# Interface edits in a minibinder against a Methylomonas koyamae transglycosylase

The starting design is a 63-residue, three-helix minibinder modelled against a transglycosylase SLT domain-containing protein from Methylomonas koyamae. All structures and binding outcomes here come from computational prediction, not measurement.

Target sequence: MPLAINAAGTAIFPRNRGDALNTLARELEKGITSIDVGLMQINIKWNGYRVSDIRNLFDPEVNLRVGADILAEAIRSEPHNKTLGLGRYHAGYGNEPDRLARAYAYGRRISLIANKLRKYFGD

Starting binder sequence: VSDRVLARVSRSAFERAKKLGLGGGNDEDLEDIALVVVSNVRRLARNDRQALEVAEVLRRLAQ

The two are predicted to dock like this:
Amino acid sequence: MPLAINAAGTAIFPRNRGDALNTLARELEKGITSIDVGLMQINIKWNGYRVSDIRNLFDPEVNLRVGADILAEAIRSEPHNKTLGLGRYHAGYGNEPDRLARAYAYGRRISLIANKLRKYFGD
Amino acid sequence: VSDRVLARVSRSAFERAKKLGLGGGNDEDLEDIALVVVSNVRRLARNDRQALEVAEVLRRLAQ
């Protein structure tokens, strides 16, 4: 799962880095451009520029670091609407109705997880 | 593996990376990073073994 690839809505779970790289190459050869990779599910088309080599996004430390930067930028883009900011991490910055709906759904999901964890950490 | 454990190891892995100077210049909310990892695991993992793999990788990064 740490090497998860979501290629145009199809989830693939490579067993090792070599298989992940082979899978990535195969999906790119098919012309698929919307590919999310790793722990933070980083989209290569929109965020691949953040690394010198997109294959490095399969390194868990790199993936986590790059994903954190993307998340921080998304949250800062909506300083008065954190739910939407969290959602922009997942759905992007477009304002068409379907995109906003996906962004809000994502942000609300994150808030539900946070609420459950707060109740669980209560003494 | 529980959401609480996944969140804890995610925070620890990121704190370790930040301490080693491997972080970006942005202020990151460690809790928000952990919540995204938990969300991705629960959205994508098909069984508990896959969720456990994530926890194990994060524990290694935290060391």

The binder's second helix makes most of the contacts. Its Ile33, Leu35 and Val36 lie on a nonpolar target surface that includes Met40, Ala68, Tyr89 and Ile113, while its Asp32 forms a salt bridge with target Lys82. The first helix reaches target Tyr120 and Phe121, and the third covers the target's N-terminus and Pro60. Each variant is built on the incumbent, the best design so far, and compared with it.

## D29E

For D29E, the predicted binding verdict is strongly favorable. Neither Asp nor Glu at this second-helix position keeps a consistent hold on the target. Elsewhere, binder Arg16 gains a salt bridge with target Glu61, and binder Leu20 meets target Glu61 and Leu64, while binder Arg4, Phe14 and Leu22 each give up a contact. Glutamate generally suits helices better than aspartate, so the benefit may come indirectly from a better-seated helix. This variant becomes the incumbent.

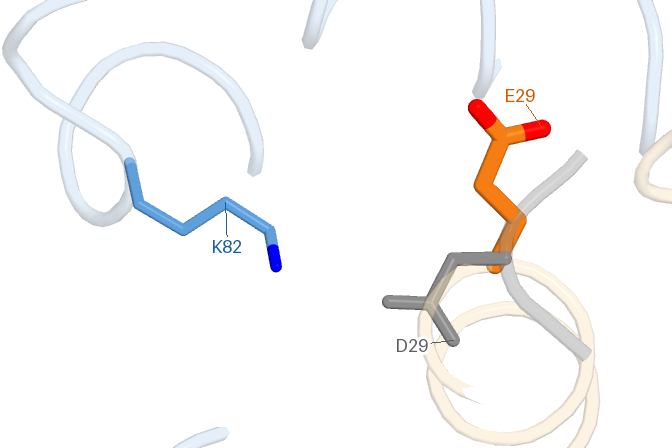
D29E near target Lys82, with the old side chain gray, the new one orange and target residues blue. Throughout, dashed lines are the polar contacts of just the one model drawn; the text goes by what most predictions agree on, which may be fewer bonds.

## G23F

The G23F variant is predicted to be severely detrimental. Binder Gly23, in the loop after the first helix, has no regular partner, whereas Phe23 reaches target Ala68. Binder Phe14 and Ile33 also gain contacts, but the Arg16 salt bridge and the Leu20 contacts with target Glu61 and Leu64 disappear. The loop may need glycine's flexibility or small size, and a bulky ring could shift its neighbors. Gly23 stays.

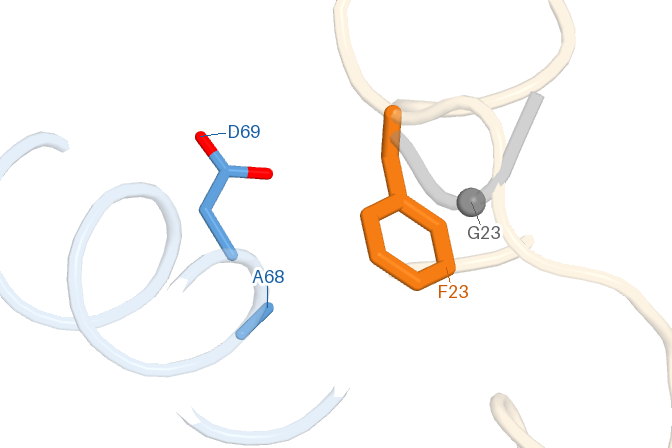
G23F near target Ala68 and Asp69, with the old binder laid onto the new pose.

## I33H

With I33H, predicted binding moves downward. Binder Ile33 rests against target Met40 and Ala68. Histidine keeps both and adds target Leu64, including a hydrogen bond to its backbone, but binder Leu35 and Val38 lose target Ile113. A polar ring probably fits this greasy patch less well than isoleucine, despite the added bond. The incumbent keeps Ile33.

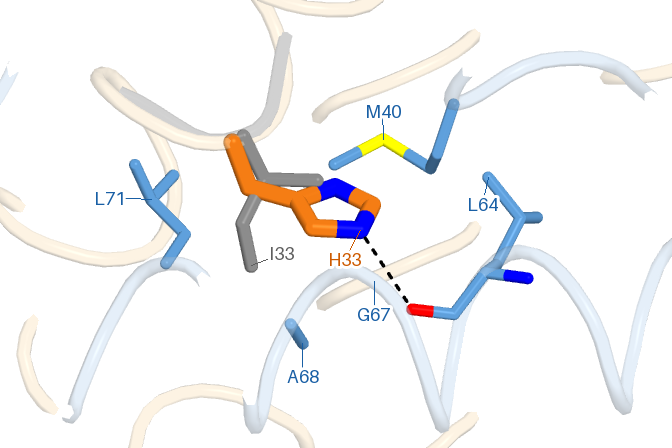
I33H among target Met40, Leu64, Gly67, Ala68 and Leu71.

## L44F/Q50E

By the model's reckoning, L44F/Q50E is a stronger binder than the incumbent. At the end of the binder's second helix, Phe44 retains leucine's contacts with target Met1, Phe13 and Gln41 and extends to Ala11. In the third helix, Gln50 only grazes target Met1 and Phe13, and Glu50 has no lasting contact. The larger ring plausibly fills its site better, although this variant alone cannot separate the two edits. Both are carried forward.

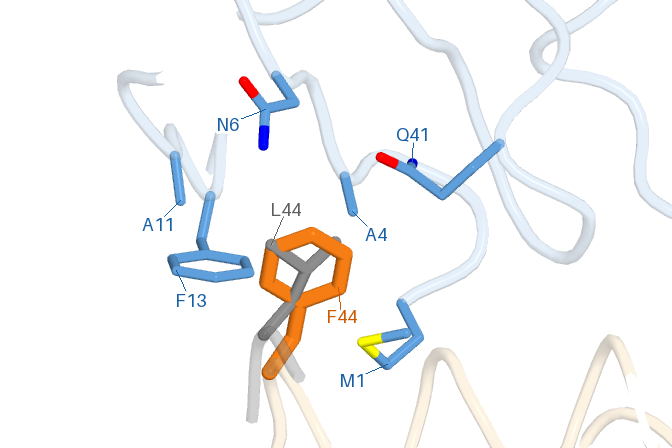
L44F among target Met1, Ala4, Asn6, Ala11, Phe13 and Gln41.

## R16A

R16A is expected to help binding. It removes the salt bridge between the binder's first helix and target Glu61, leaving an alanine that just brushes target Leu64. Binder Leu61 picks up target Glu61, and binder Asp3 moves from target Leu117 to Lys116. An exposed salt bridge may be worth little, and a small, helix-favoring residue may let the surfaces settle together. The variant becomes the incumbent.

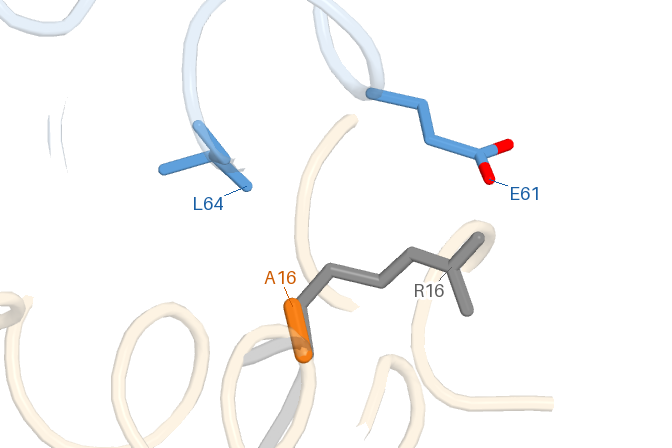
R16A beside target Glu61 and Leu64.

## L22M/R42K

The model reports essentially unaltered binding for L22M/R42K. In the binder's loop, Met22 touches the same target residues as leucine: Leu64, Arg65 and Ala68. In the second helix, Lys42 keeps arginine's contact with target Ile113 but brings its positive charge near target Lys116. Both edits largely preserve side-chain character, which may explain the tie. Neither is kept.

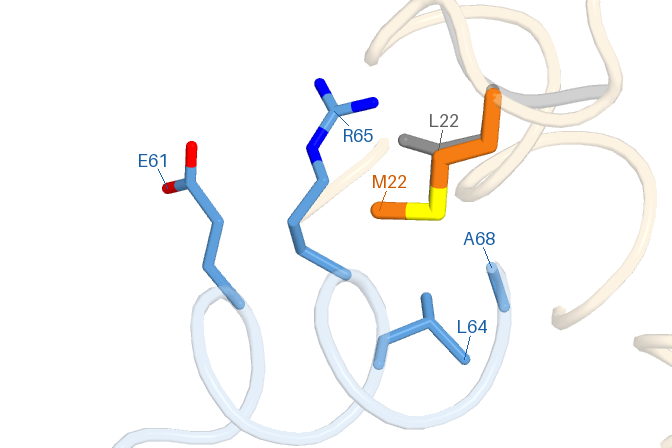
L22M near target Glu61, Leu64, Arg65 and Ala68.

## R42E

For R42E, the computed verdict is neutral. Binder Glu42 still touches target Ile113 and adds salt bridges with target Arg109 and Lys116. The charges are complementary, but the cost of shedding water may offset their attraction. Arg42 remains.

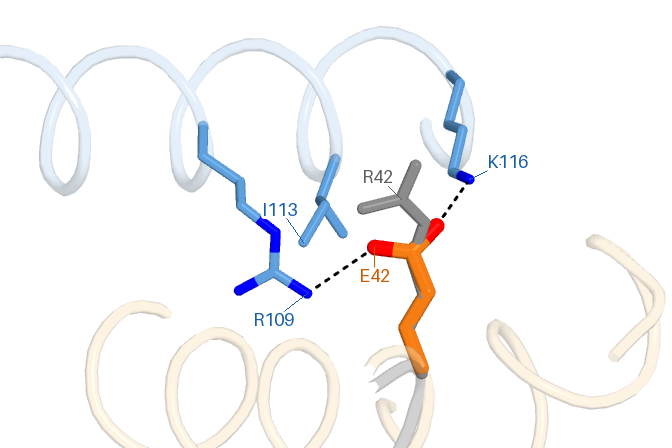
R42E beside target Arg109, Ile113 and Lys116.

## R42Y

The R42Y variant is predicted to be inconsequential. Where binder Arg42 leans on target Ile113, tyrosine only skims Ile113 and Lys116. With positive, negative and aromatic side chains faring alike, this position appears to contribute little. The incumbent stands.

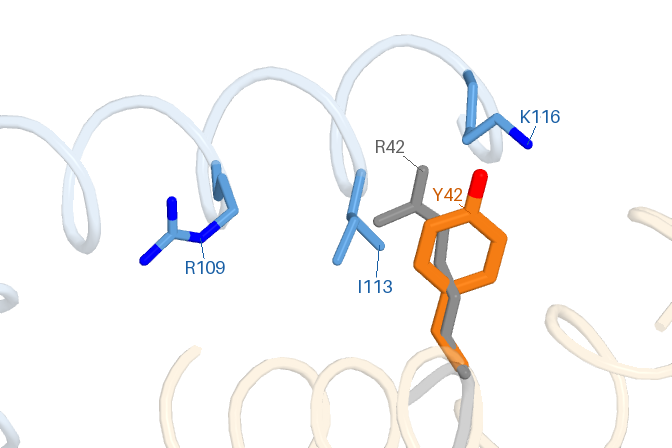
R42Y beside target Arg109, Ile113 and Lys116.

## D3E/E28D

With D3E/E28D, predicted binding shows no clear movement. Near the binder's N-terminus, Glu3 keeps aspartate's contact with target Tyr120 but switches its salt bridge from target Lys116 to Lys119. In the second helix, the shorter Asp28 loses the bridge that Glu28 makes with target Lys82. That loss may be tolerable because binder Asp32 also pairs with Lys82. Neither edit is adopted.

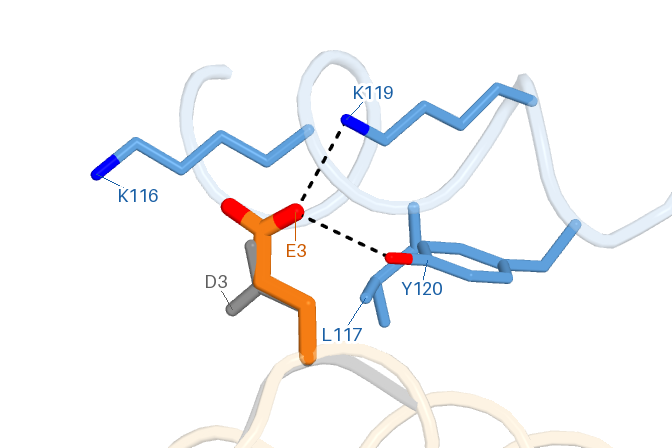
D3E near target Lys116, Leu117, Lys119 and Tyr120.

## D3L

By the model's estimate, D3L binds about as well as the incumbent. Binder Leu3 lies against target Lys116 and Tyr120 as aspartate does, but cannot form the salt bridge. Binder Arg11 also loses its hydrogen bond to the backbone of target Tyr120. Neither polar interaction seems essential, and Asp3 is retained.

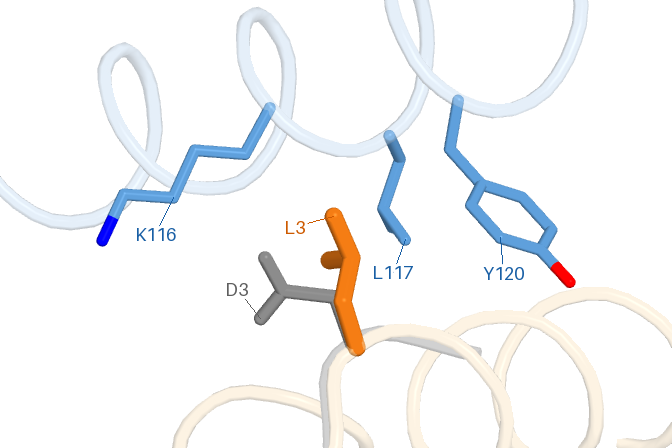
D3L near target Lys116, Leu117 and Tyr120.

## E50Q

E50Q is not expected to change binding appreciably. It restores the binder's original glutamine, and neither side chain engages the target consistently here. Because the reversal costs little, the earlier gain from L44F/Q50E probably comes from Phe44. Glu50 stays in the incumbent.

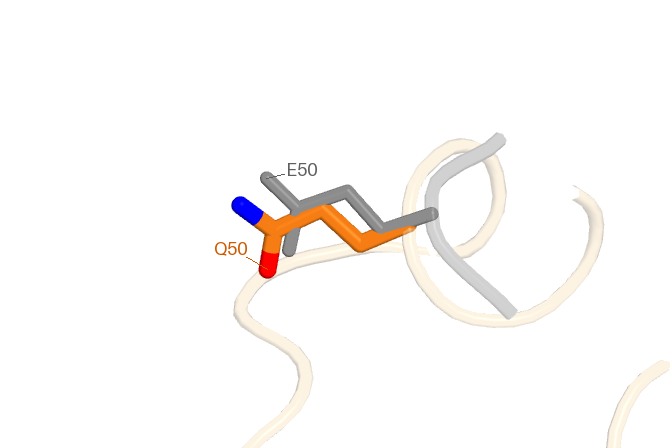
E50Q, with no target residue close enough to be drawn.

## V37E/F44Y

The model returns much the same binding for V37E/F44Y. In the binder's second helix, Val37 lightly touches target Leu39, Met40 and Leu64, whereas Glu37 rests on Leu39 alone. Binder Tyr44 keeps target Ala11, Phe13 and Gln41, loses Met1, and hydrogen-bonds to Asn6 and Gln41. The site seems to accept either aromatic ring, although the two edits could offset each other. Neither is carried forward.

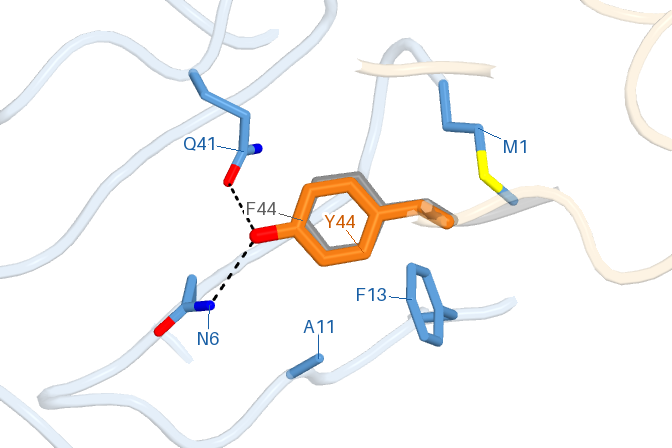
F44Y among target Met1, Asn6, Ala11, Phe13 and Gln41.

## F14H

For F14H, the modelled verdict is neutral. Binder Phe14, in the first helix, touches the target in the starting design but has no stable contact in the incumbent, and histidine makes none either. This probably explains why a more polar ring is tolerated. Phe14 is kept.

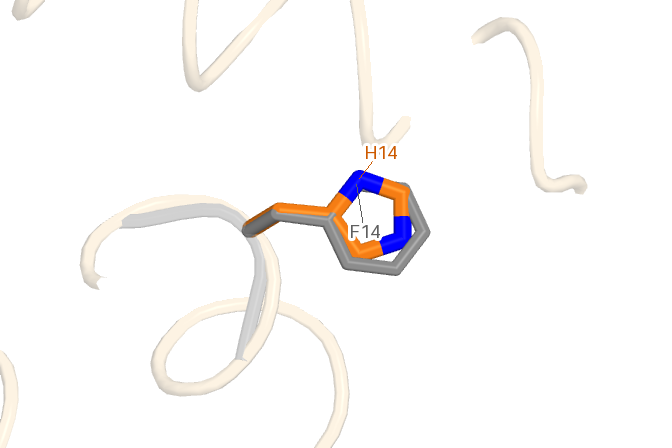
F14H, with no target residue near enough to be shown.

## D3N/S39T

The D3N/S39T variant is computed to make little difference. Binder Asn3 keeps target Tyr120 but trades Lys116, and its salt bridge, for Leu117. In the second helix, Ser39 has glancing contacts with target Tyr106, Ile110 and Ile113, while threonine sits more firmly on Ile113, presumably through its extra methyl group. Charge again appears optional at position 3. The incumbent is unchanged.

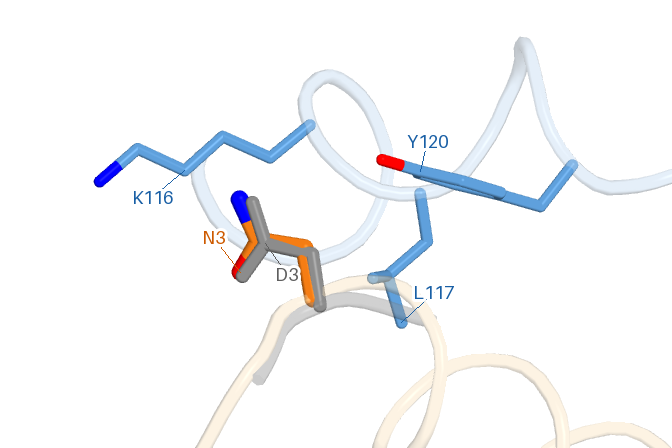
D3N near target Lys116, Leu117 and Tyr120.

## R11M

With R11M, predicted binding stays about level. Methionine in the binder's first helix preserves arginine's contact with target Phe121 but lacks its hydrogen bond to the backbone of target Tyr120. A long side chain against the aromatic ring may be sufficient. Arg11 remains.

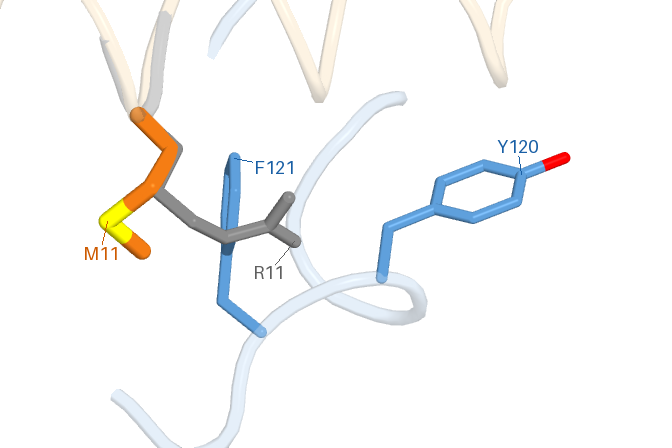
R11M beside target Tyr120 and Phe121.

## R43I/V54P

By the model's reckoning, R43I/V54P is roughly the incumbent's equal. Binder Ile43 gives up arginine's faint contact with target Asn6, and Pro54 touches target Met1 as valine does. Binder Phe44 additionally reaches target Ala4 and Ile5. Proline usually disrupts helices, and the contacts do not explain its tolerance in the third helix. Neither edit is kept.

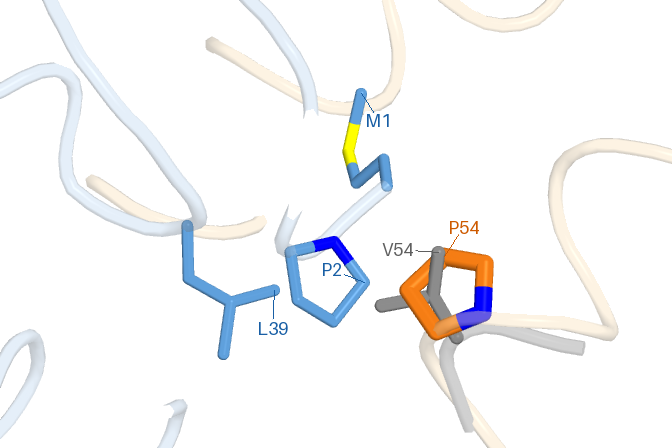
V54P near target Met1, Pro2 and Leu39.

## The final design and the target's preferences

The best design overall is D29E/L44F/Q50E/R16A. It is predicted to bind far better than the starting design, and its interface is modelled with confidence.

Final binder sequence: VSDRVLARVSRSAFEAAKKLGLGGGNDEELEDIALVVVSNVRRFARNDREALEVAEVLRRLAQ

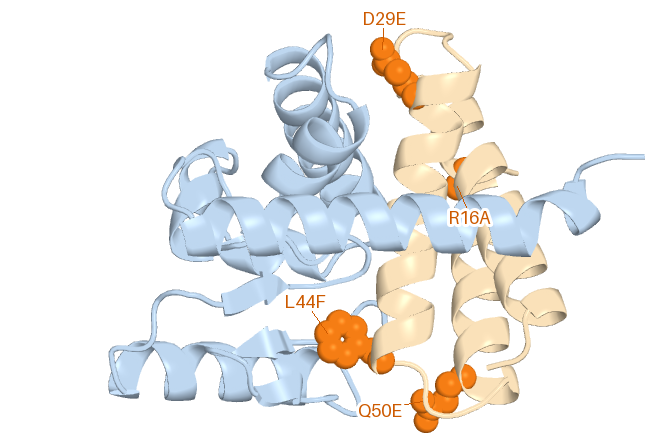
The final complex, with the target pale blue, the binder pale orange and side chains that differ from the start as orange spheres.

The predictions favor a nonpolar core on the binder's second helix: Ile33 against target Met40 and Ala68, Leu35 against Ile110, Ile113 and Ala114, and Val36 against Met40, Leu71 and Tyr89. An aromatic residue at binder position 44 suits the site around target Phe13. Binder Leu20 and Leu22 cover target Leu64 and Arg65, while Ala7 and Arg11 meet target Tyr120 and Phe121. Binder Asp32 pairs with target Lys82, and Asn40 bonds to the backbone of target Leu39. Of these core and supporting positions, only 11, 22, 33 and 44 are varied, so the others' roles are inferred from contacts.

The models also prefer glutamate at binder position 29 and alanine at 16, although neither makes substantial contact. Positions 3 and 42 accept varied chemistry, and added salt bridges at 42 bring no predicted gain. The changes to avoid, on these predictions, are a bulky ring in place of binder Gly23 and a polar ring in place of Ile33.